A tryptophan on one helix of the target, a HEAT repeat domain-containing protein from Pseudomonadota, is the landmark of this site. Around it lie leucines, several acidic side chains and, farther along, an arginine near the end of the chain.

The target sequence is: MSGLYEKAEFALRANDSAAFWAALAGVDAHMTAPLLARLLLEDWHEEHEDIVFELGLIGENCATSAIAQAAQKNFEYLVRWGNLEEFQRKCAYALARIGSGDSKVALELMAQQFDTGVSKYAEEGLRHWAVPVKKRG

The binder is a nanobody, numbered sequentially along its chain, and it starts as: QVQLQESGGGLVQAGGSLRLSCAASGFFFPIYEMGWYRQAPGKEREFVAAIYFSGSADYADSVKGRFTISRDNAKNTVYLQMNSLKPEDTAVYYCAAGRERGSREEYYWGQGTQVTVSS

A model of the two together, with the target as the first chain:
């Protein structure tokens, strides 16, 4: 366990997502959630949508604060791609899938934001608590 | 250059088993949904199974309980364990990698590997 965190910490300090994901390979998914939550808040990579989706699949409450914070960030490449609101939607759905008391509080606080995509998707997440991952087909 | 190379197909008797492999290169494997699709002669390509980095997996109803998808994130490889095979499982099986990026989806496909299940 400590070797995992040391490798992931080194990769984070080096801004090296390849090394970071390699450190997580073969590790039980529930143990990876705190580390993925830390990567989610870094702005030097372009993997935010992928990370937040994985955190929702894992479902660990420890990621709740990071997801709520990430939903507020204007990651430059997501703005450039025109995909920032979709990222915010993914954050809200990840919180709904986590389904904890803390994640519900996070969604409720986000829903109180005035006139934003974040508040719209937070309200949607609260209506669809325990949101399904993806449709197949 | 993106490559998805399937292997492990072949001829097997009904009730038998096969394990397909897909070796991936040329893209950042961890962030892609990896999957298997199949296409029988005269039919449209259909979803079989998909798996995410975390190990969360989805299956088509027709294969649930018989097929198991797995991924080895250290080797950039995806597997499909196919048990209790039926003649209707006969098809070309394609490895696929998918990711939503910006306003468009990215999907890559392998060449396919033939699976033939004889009665």
């Amino acid at each position: 366990m400590s070797g995992l965190y040391e490798k992931a910490e080194f990769a984070l300090r080096a801004n090296d997502s390849a090394a970071f994901w390699a450190a997580l390979a073969g590790v039980d998914a529930h143990m990876t959630a705190p580390l993925l939550a830390r990567l989610l808040l870094e702005d030097w990579h372009e993997e935010h949508e992928d990370i937040v989706f994985e955190l929702g699949l894992i479902g660990e409450n420890c990621a709740t604060s990071a997801i709520a914070q990430a939903a507020q960030k204007n990651f430059e490449y997501l703005v450039r791609w025109g995909n920032l609101e979709e990222f915010q939607r993914k954050c809200a759905y990840a919180l709904a899938r986590i389904g904890s008391g803390d994640s519900k509080v996070a969604l409720e606080l986000m829903a109180q934001q005035f006139d934003t995509g974040v508040s719209k998707y937070a309200e949607e997440g609260l209506r669809h608590w325990a949101v399904p991952v993806k449709k197949r087909g | 250059q993106v490559q998805l190379q399937e292997s492990g197909g072949g001829l097997v008797q009904a009730g038998g088993s096969l394990r397909l492999s897909c070796a991936a290169s040329g893209f950042f494997f961890p962030i892609y949904e990896m999957g298997w699709y199949r296409q029988a002669p005269g039919k449209e390509r259909e979803f079989v199974a998909a798996i995410y980095f975390s190990g969360s997996a989805d299956y088509a109803d027709s294969v649930k309980g018989r097929f198991t998808i797995s991924r080895d994130n250290a080797k950039n490889t995806v597997y499909l364990q196919m048990n209790s095979l039926k003649p209707e499982d006969t098809a070309v099986y394609y490895c696929a990698a998918g990711r939503e990026r910006g306003s468009r989806e990215e999907y890559y496909w392998g060449q396919g590997t033939q699976v033939t299940v004889s009665s």

All structures here are predicted, and every verdict on binding is calculated from their interfaces rather than measured. Each round mutates the best design so far, the current lead, and is compared with it.

Q: What follows from D to G at position 58, in the binder's CDR2?

A: Predicted binding is about the same, and the starting design remains the current lead. D58 rests against target R136 and forms a salt bridge with it, whereas glycine has no lasting contact. Binder R101 also loses touch with target W81. The salt bridge may be worth little on balance, as is common when water competes for the charges.

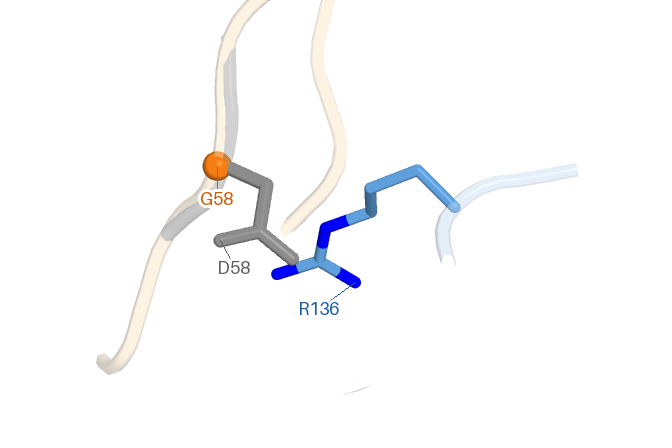
D to G at position 58 beside target R136, with the old side chain in gray, the new one in orange and the target's residues in blue. These views use one predicted model apiece and draw its polar contacts as dashes; only those that persist from model to model count as bonds in the text.

Q: How does R to K at position 99, in CDR3, fare?

A: It is predicted to bind worse, so arginine stays. R99 lies against target D50, pairs with its charge and hydrogen bonds to the backbone of target E46. The lysine variant cannot be placed reliably. Positive charge alone seems insufficient, perhaps because arginine's broad tip can reach several partners.

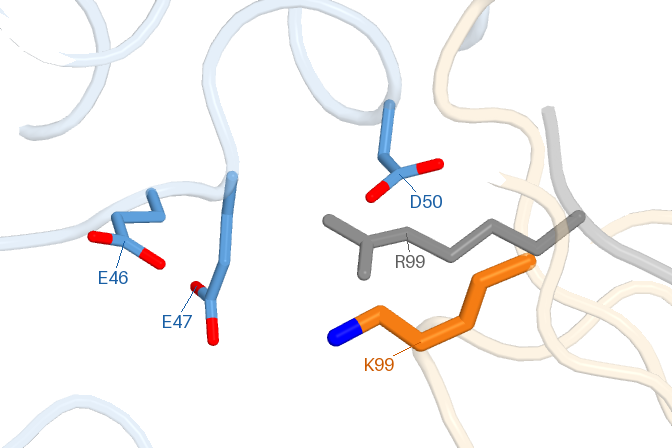
R to K at position 99, with target E46, E47 and D50.

Q: What about I to L at position 31, in CDR1, together with G to S at position 98, in CDR3?

A: The pair outperforms the current lead in silico, and both mutations are carried forward. L31 touches target W21, E47 and D50, as isoleucine does, while neither residue at position 98 holds a steady contact. Binder R101 gains contact with target E49. A better fit or a shifted loop could be responsible, but neither mutation can be credited separately.

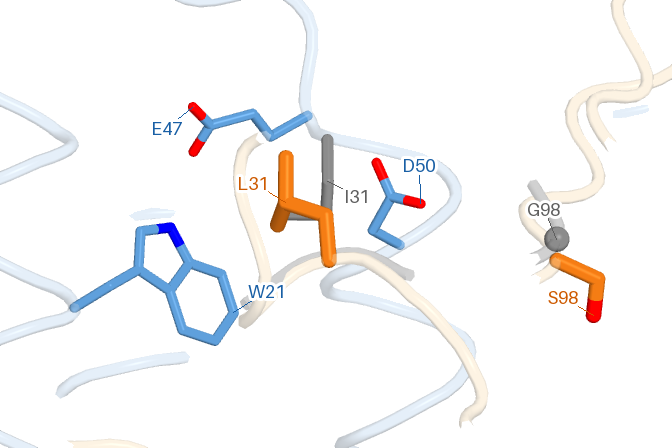
I to L at position 31 and G to S at position 98, with target W21, E47 and D50.

Q: Within CDR1, what do F to S at position 28 and L to R at position 31 do together?

A: Their predicted effect is negative, and neither is kept. F28 lies against target A18 and W21, while serine only grazes W21. R31 still touches target W21 and E47, adding a salt bridge to E47 and a hydrogen bond to S17, but loses leucine's contact with D50. The new polar bonds may not repay the lost packing, though contacts also shift in the other loops and the blame cannot be divided.

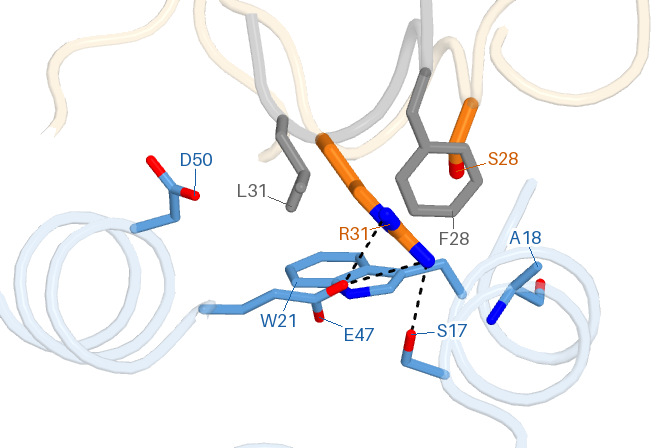
F to S at position 28 and L to R at position 31, with target S17, A18, W21, E47 and D50.

Q: What happens with L to Y at position 31?

A: The calculation strongly disfavors it. Leucine nestles against target W21, E47 and D50, but with tyrosine the nanobody has no dependable placement. The ring may be too bulky for that space.

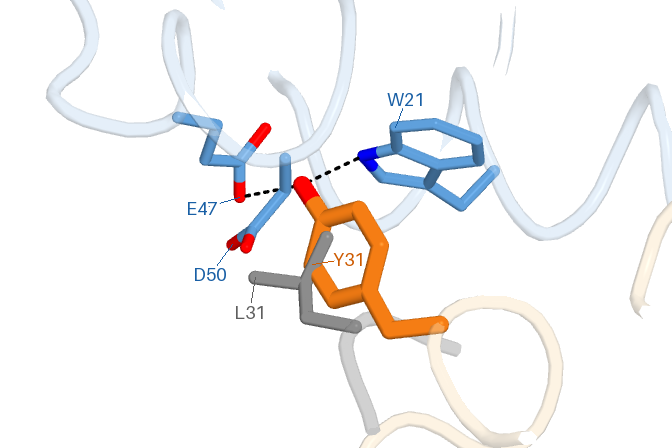
L to Y at position 31, with target W21, E47 and D50.

Q: And L to D at position 31?

A: This variant is predicted to bind far worse, so leucine remains. No trustworthy arrangement emerges. Aspartate would take a nonpolar surface away from target W21 and bring negative charge beside target E47 and D50, a likely source of repulsion.

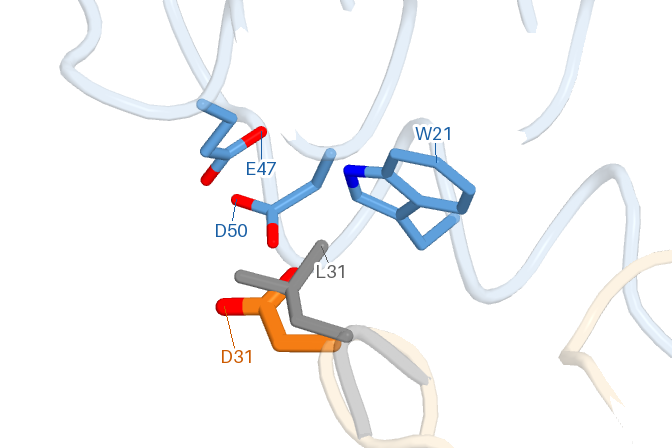
L to D at position 31, overlaid on the earlier design's pose, with target W21, E47 and D50.

Q: Turning to CDR3, what is the effect of S to T at position 103?

A: It is predicted to destabilize the complex greatly and is dropped. Serine only brushes target N83, and the threonine variant's position is uncertain, so the contacts do not explain the loss. Possibly the loop cannot accommodate a branched side chain here.

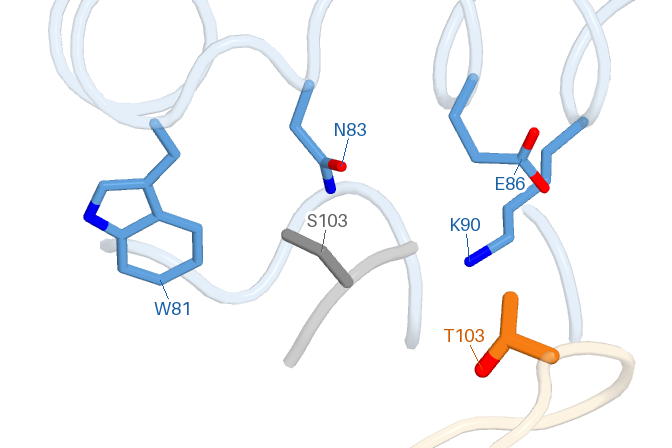
S to T at position 103, overlaid on the earlier design's pose, with target W81, N83, E86 and K90.

Q: How does R to N at position 101, in the same loop, compare?

A: It underperforms badly in silico, and arginine is retained. R101 stretches along target E49 and W81 and makes a backbone hydrogen bond to target N83. The asparagine variant yields no reliable complex, plausibly because a short, neutral side chain cannot cover this acidic and aromatic patch.

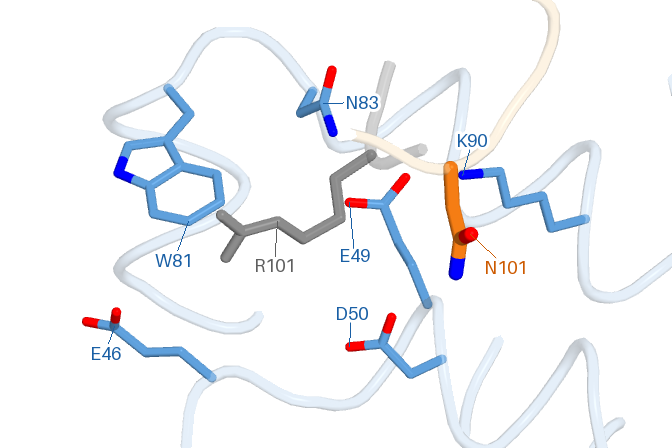
R to N at position 101, overlaid on the earlier design's pose, with target residues including E49, W81 and N83.

Q: What comes of F to I at position 53, in CDR2?

A: The predicted effect is strongly negative, so phenylalanine stays. Binder F53 sits against target W21 and L24, with a backbone hydrogen bond to target E54. With isoleucine, the binding mode is unresolved. Both residues are hydrophobic, which suggests that the ring's shape and reach matter.

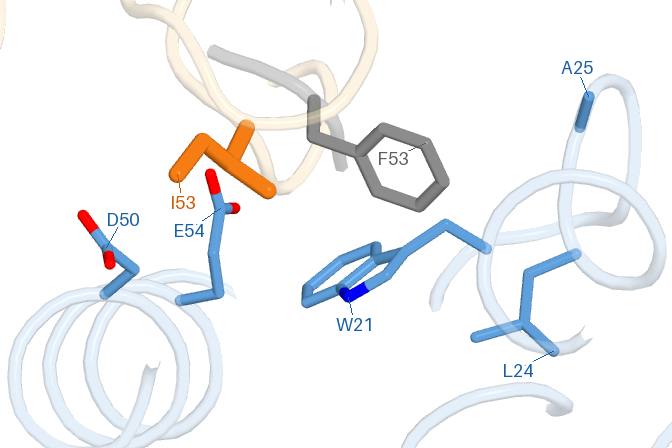
F to I at position 53, overlaid on the earlier design's pose, with target residues including W21, L24 and E54.

Q: What does G to K at position 102, in CDR3, do?

A: It is heavily disfavored by the calculation and is set aside. G102 hydrogen bonds through its backbone to target E49, while the lysine variant finds no convincing placement. Although a positive charge might seem to suit that glutamate, the loop may need glycine's small size or backbone freedom.

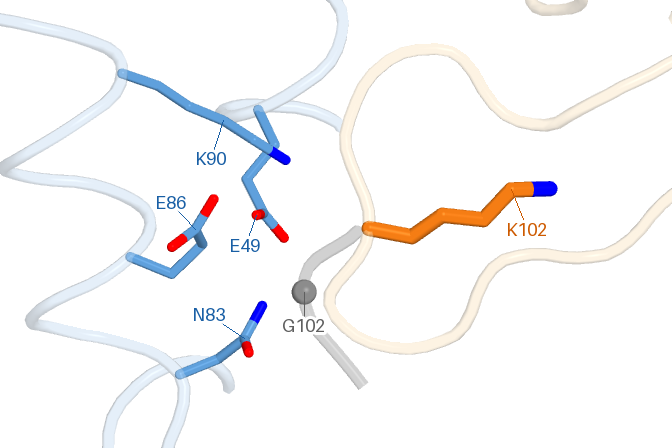
G to K at position 102, overlaid on the earlier design's pose, with target E49, N83, E86 and K90.

Q: How about E to Y at position 100, also in CDR3?

A: Predicted binding is far worse, leaving the current lead unchanged. E100 makes a backbone hydrogen bond to target K90, and the tyrosine variant's contacts are too uncertain to read. Losing a negative charge near that lysine, or adding bulk, may be the cause.

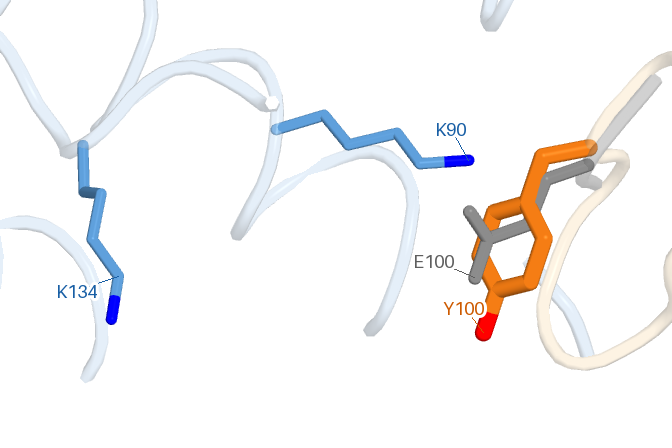
E to Y at position 100, with target K90 and K134.

Q: What results from S to G at position 103?

A: The calculation favors it, and this variant becomes the current lead. Glycine, like serine, hardly meets target N83, but its neighbors rearrange. Binder E100 trades its backbone hydrogen bond to target K90 for a salt bridge, while approaching the like charge of target E49. Binder R101 gains a salt bridge with target E46 and loses its bond to N83, and binder R104 leaves target W81. Glycine may let the loop settle more comfortably, which would fit threonine's poor showing.

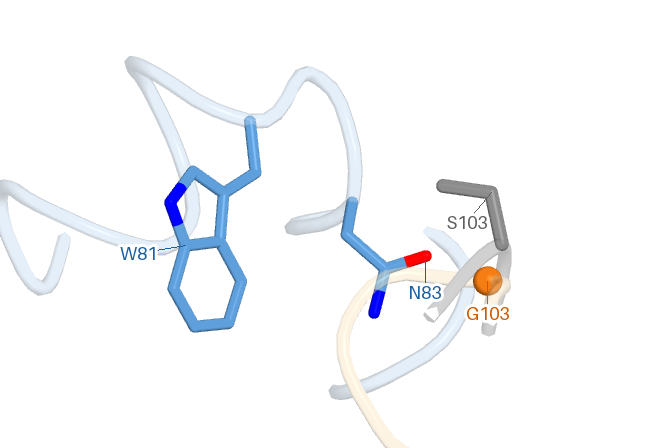
S to G at position 103, with target W81 and N83.

Q: In CDR2, how does A to V at position 50 fare?

A: It is predicted to destabilize the complex and is not kept. Alanine lightly touches target R136, and valine has no persistent contact. Binder E33, F47 and Y52 also lose their respective salt bridge, packing and hydrogen bond with R136, so the extra bulk may be displacing that arginine.

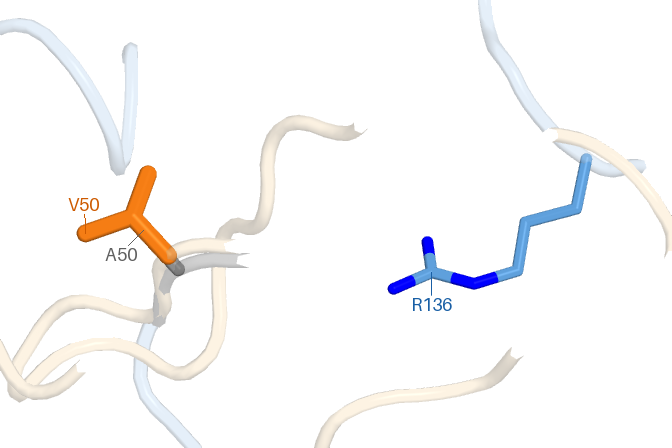
A to V at position 50, with target R136.

Q: What is the effect of S to R at position 54, in the same loop?

A: The variant underperforms by a wide margin in silico, so serine stays. Binder S54 hydrogen bonds to target E54 through both backbone and side chain, and touches target I58. Arginine gives no credible bound arrangement, and is probably too long for this spot despite its complementary charge.

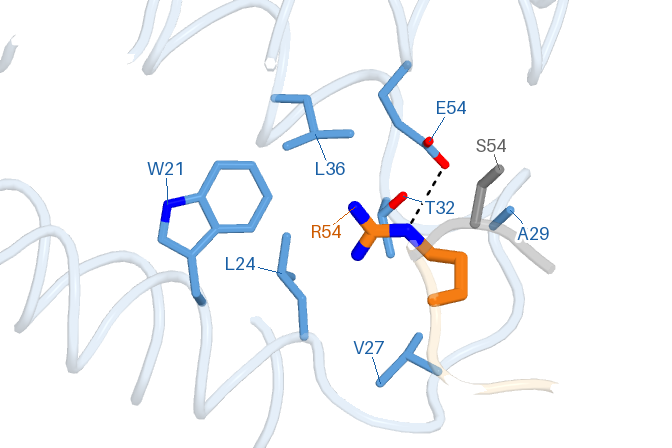
S to R at position 54, with target residues including L24, T32, L36 and E54.

Q: What if S to H at position 54 is combined with G to L at position 103?

A: The combination is predicted to bind far worse and is discarded. H54 touches target A29 and I58 and hydrogen bonds to target T32 and E54, but lacks serine's backbone bond. L103, like glycine, only skims target N83. Binder S56 loses contact with target L57, and binder R101 loses its salt bridge with target E46. Earlier rounds suggest that both positions prefer small residues, so either mutation could be responsible.

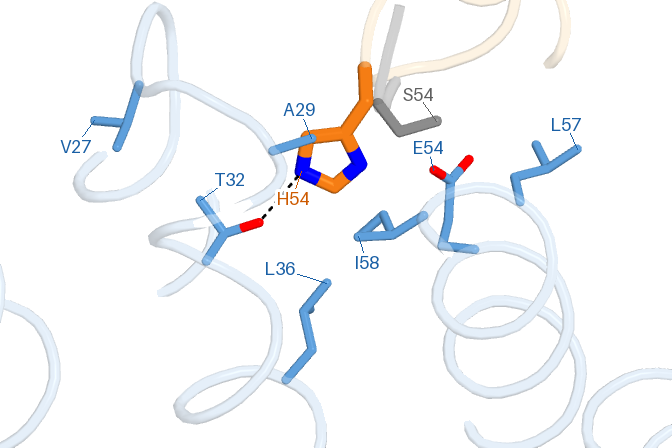
S to H at position 54, with target residues including A29, T32, E54 and I58.

Q: Back in CDR1, what does F to T at position 28 do?

A: It is predicted to stabilize the complex and joins the current lead. Threonine keeps phenylalanine's contact with target W21 but not with A18. Binder F53 gains packing against target E54, as does binder R99 against target D50, while binder S54 leaves target I58 and binder R101 loses its salt bridge to target E46. A smaller residue that still reaches W21, as serine scarcely does, may let the loops seat better.

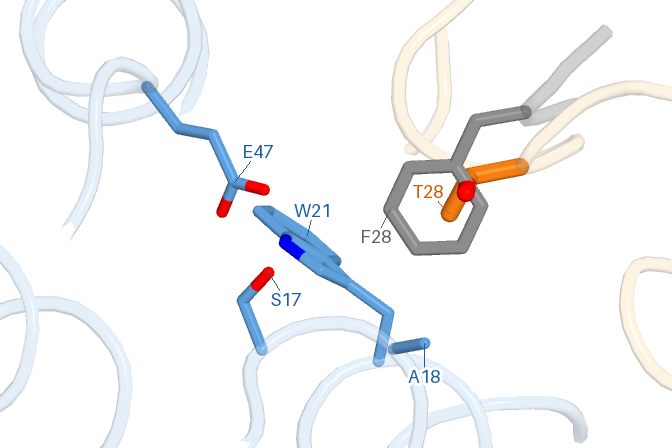
F to T at position 28, with target S17, A18, W21 and E47.

The best design overall carries T28, L31, S98 and G103, and is predicted to bind far better than the start, with a confidently modelled interface.

Its sequence is: QVQLQESGGGLVQAGGSLRLSCAASGFTFPLYEMGWYRQAPGKEREFVAAIYFSGSADYADSVKGRFTISRDNAKNTVYLQMNSLKPEDTAVYYCAASRERGGREEYYWGQGTQVTVSS

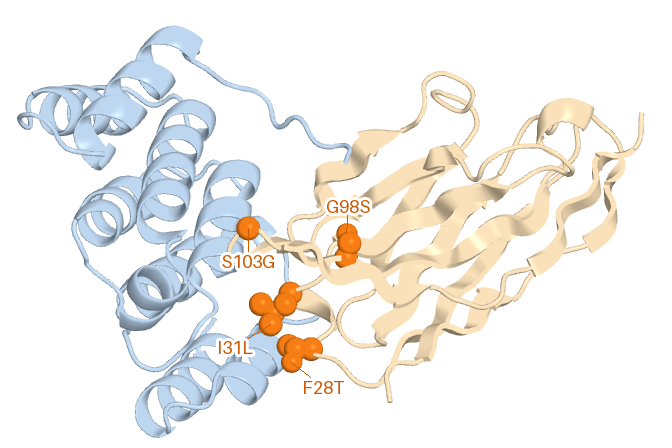
The whole final complex, with the target in pale blue, the binder in pale orange and the side chains that differ from the start as orange spheres.

Against this target, the predictions favor a close, largely nonpolar fit around W21, supplied by binder T28, P30, L31 and the ring of F53. Nearby, binder Y52 covers target F53 and L57, and a small serine at binder position 54 hydrogen bonds to target E54. Tyrosine or aspartate at 31, isoleucine at 53 and arginine at 54 are strongly disfavored.

Along target E46, E49 and D50, the calculations favor arginines at binder positions 99 and 101, with glutamate at 100 facing target K90 and glycines at 102 and 103. Target R136 is met by binder E33, F47 and D58, although D58 appears dispensable, and alanine is preferred to valine at position 50. The predictions warn against adding bulk at binder positions 50, 54, 102 and 103, even where the larger residue offers an attractive charge.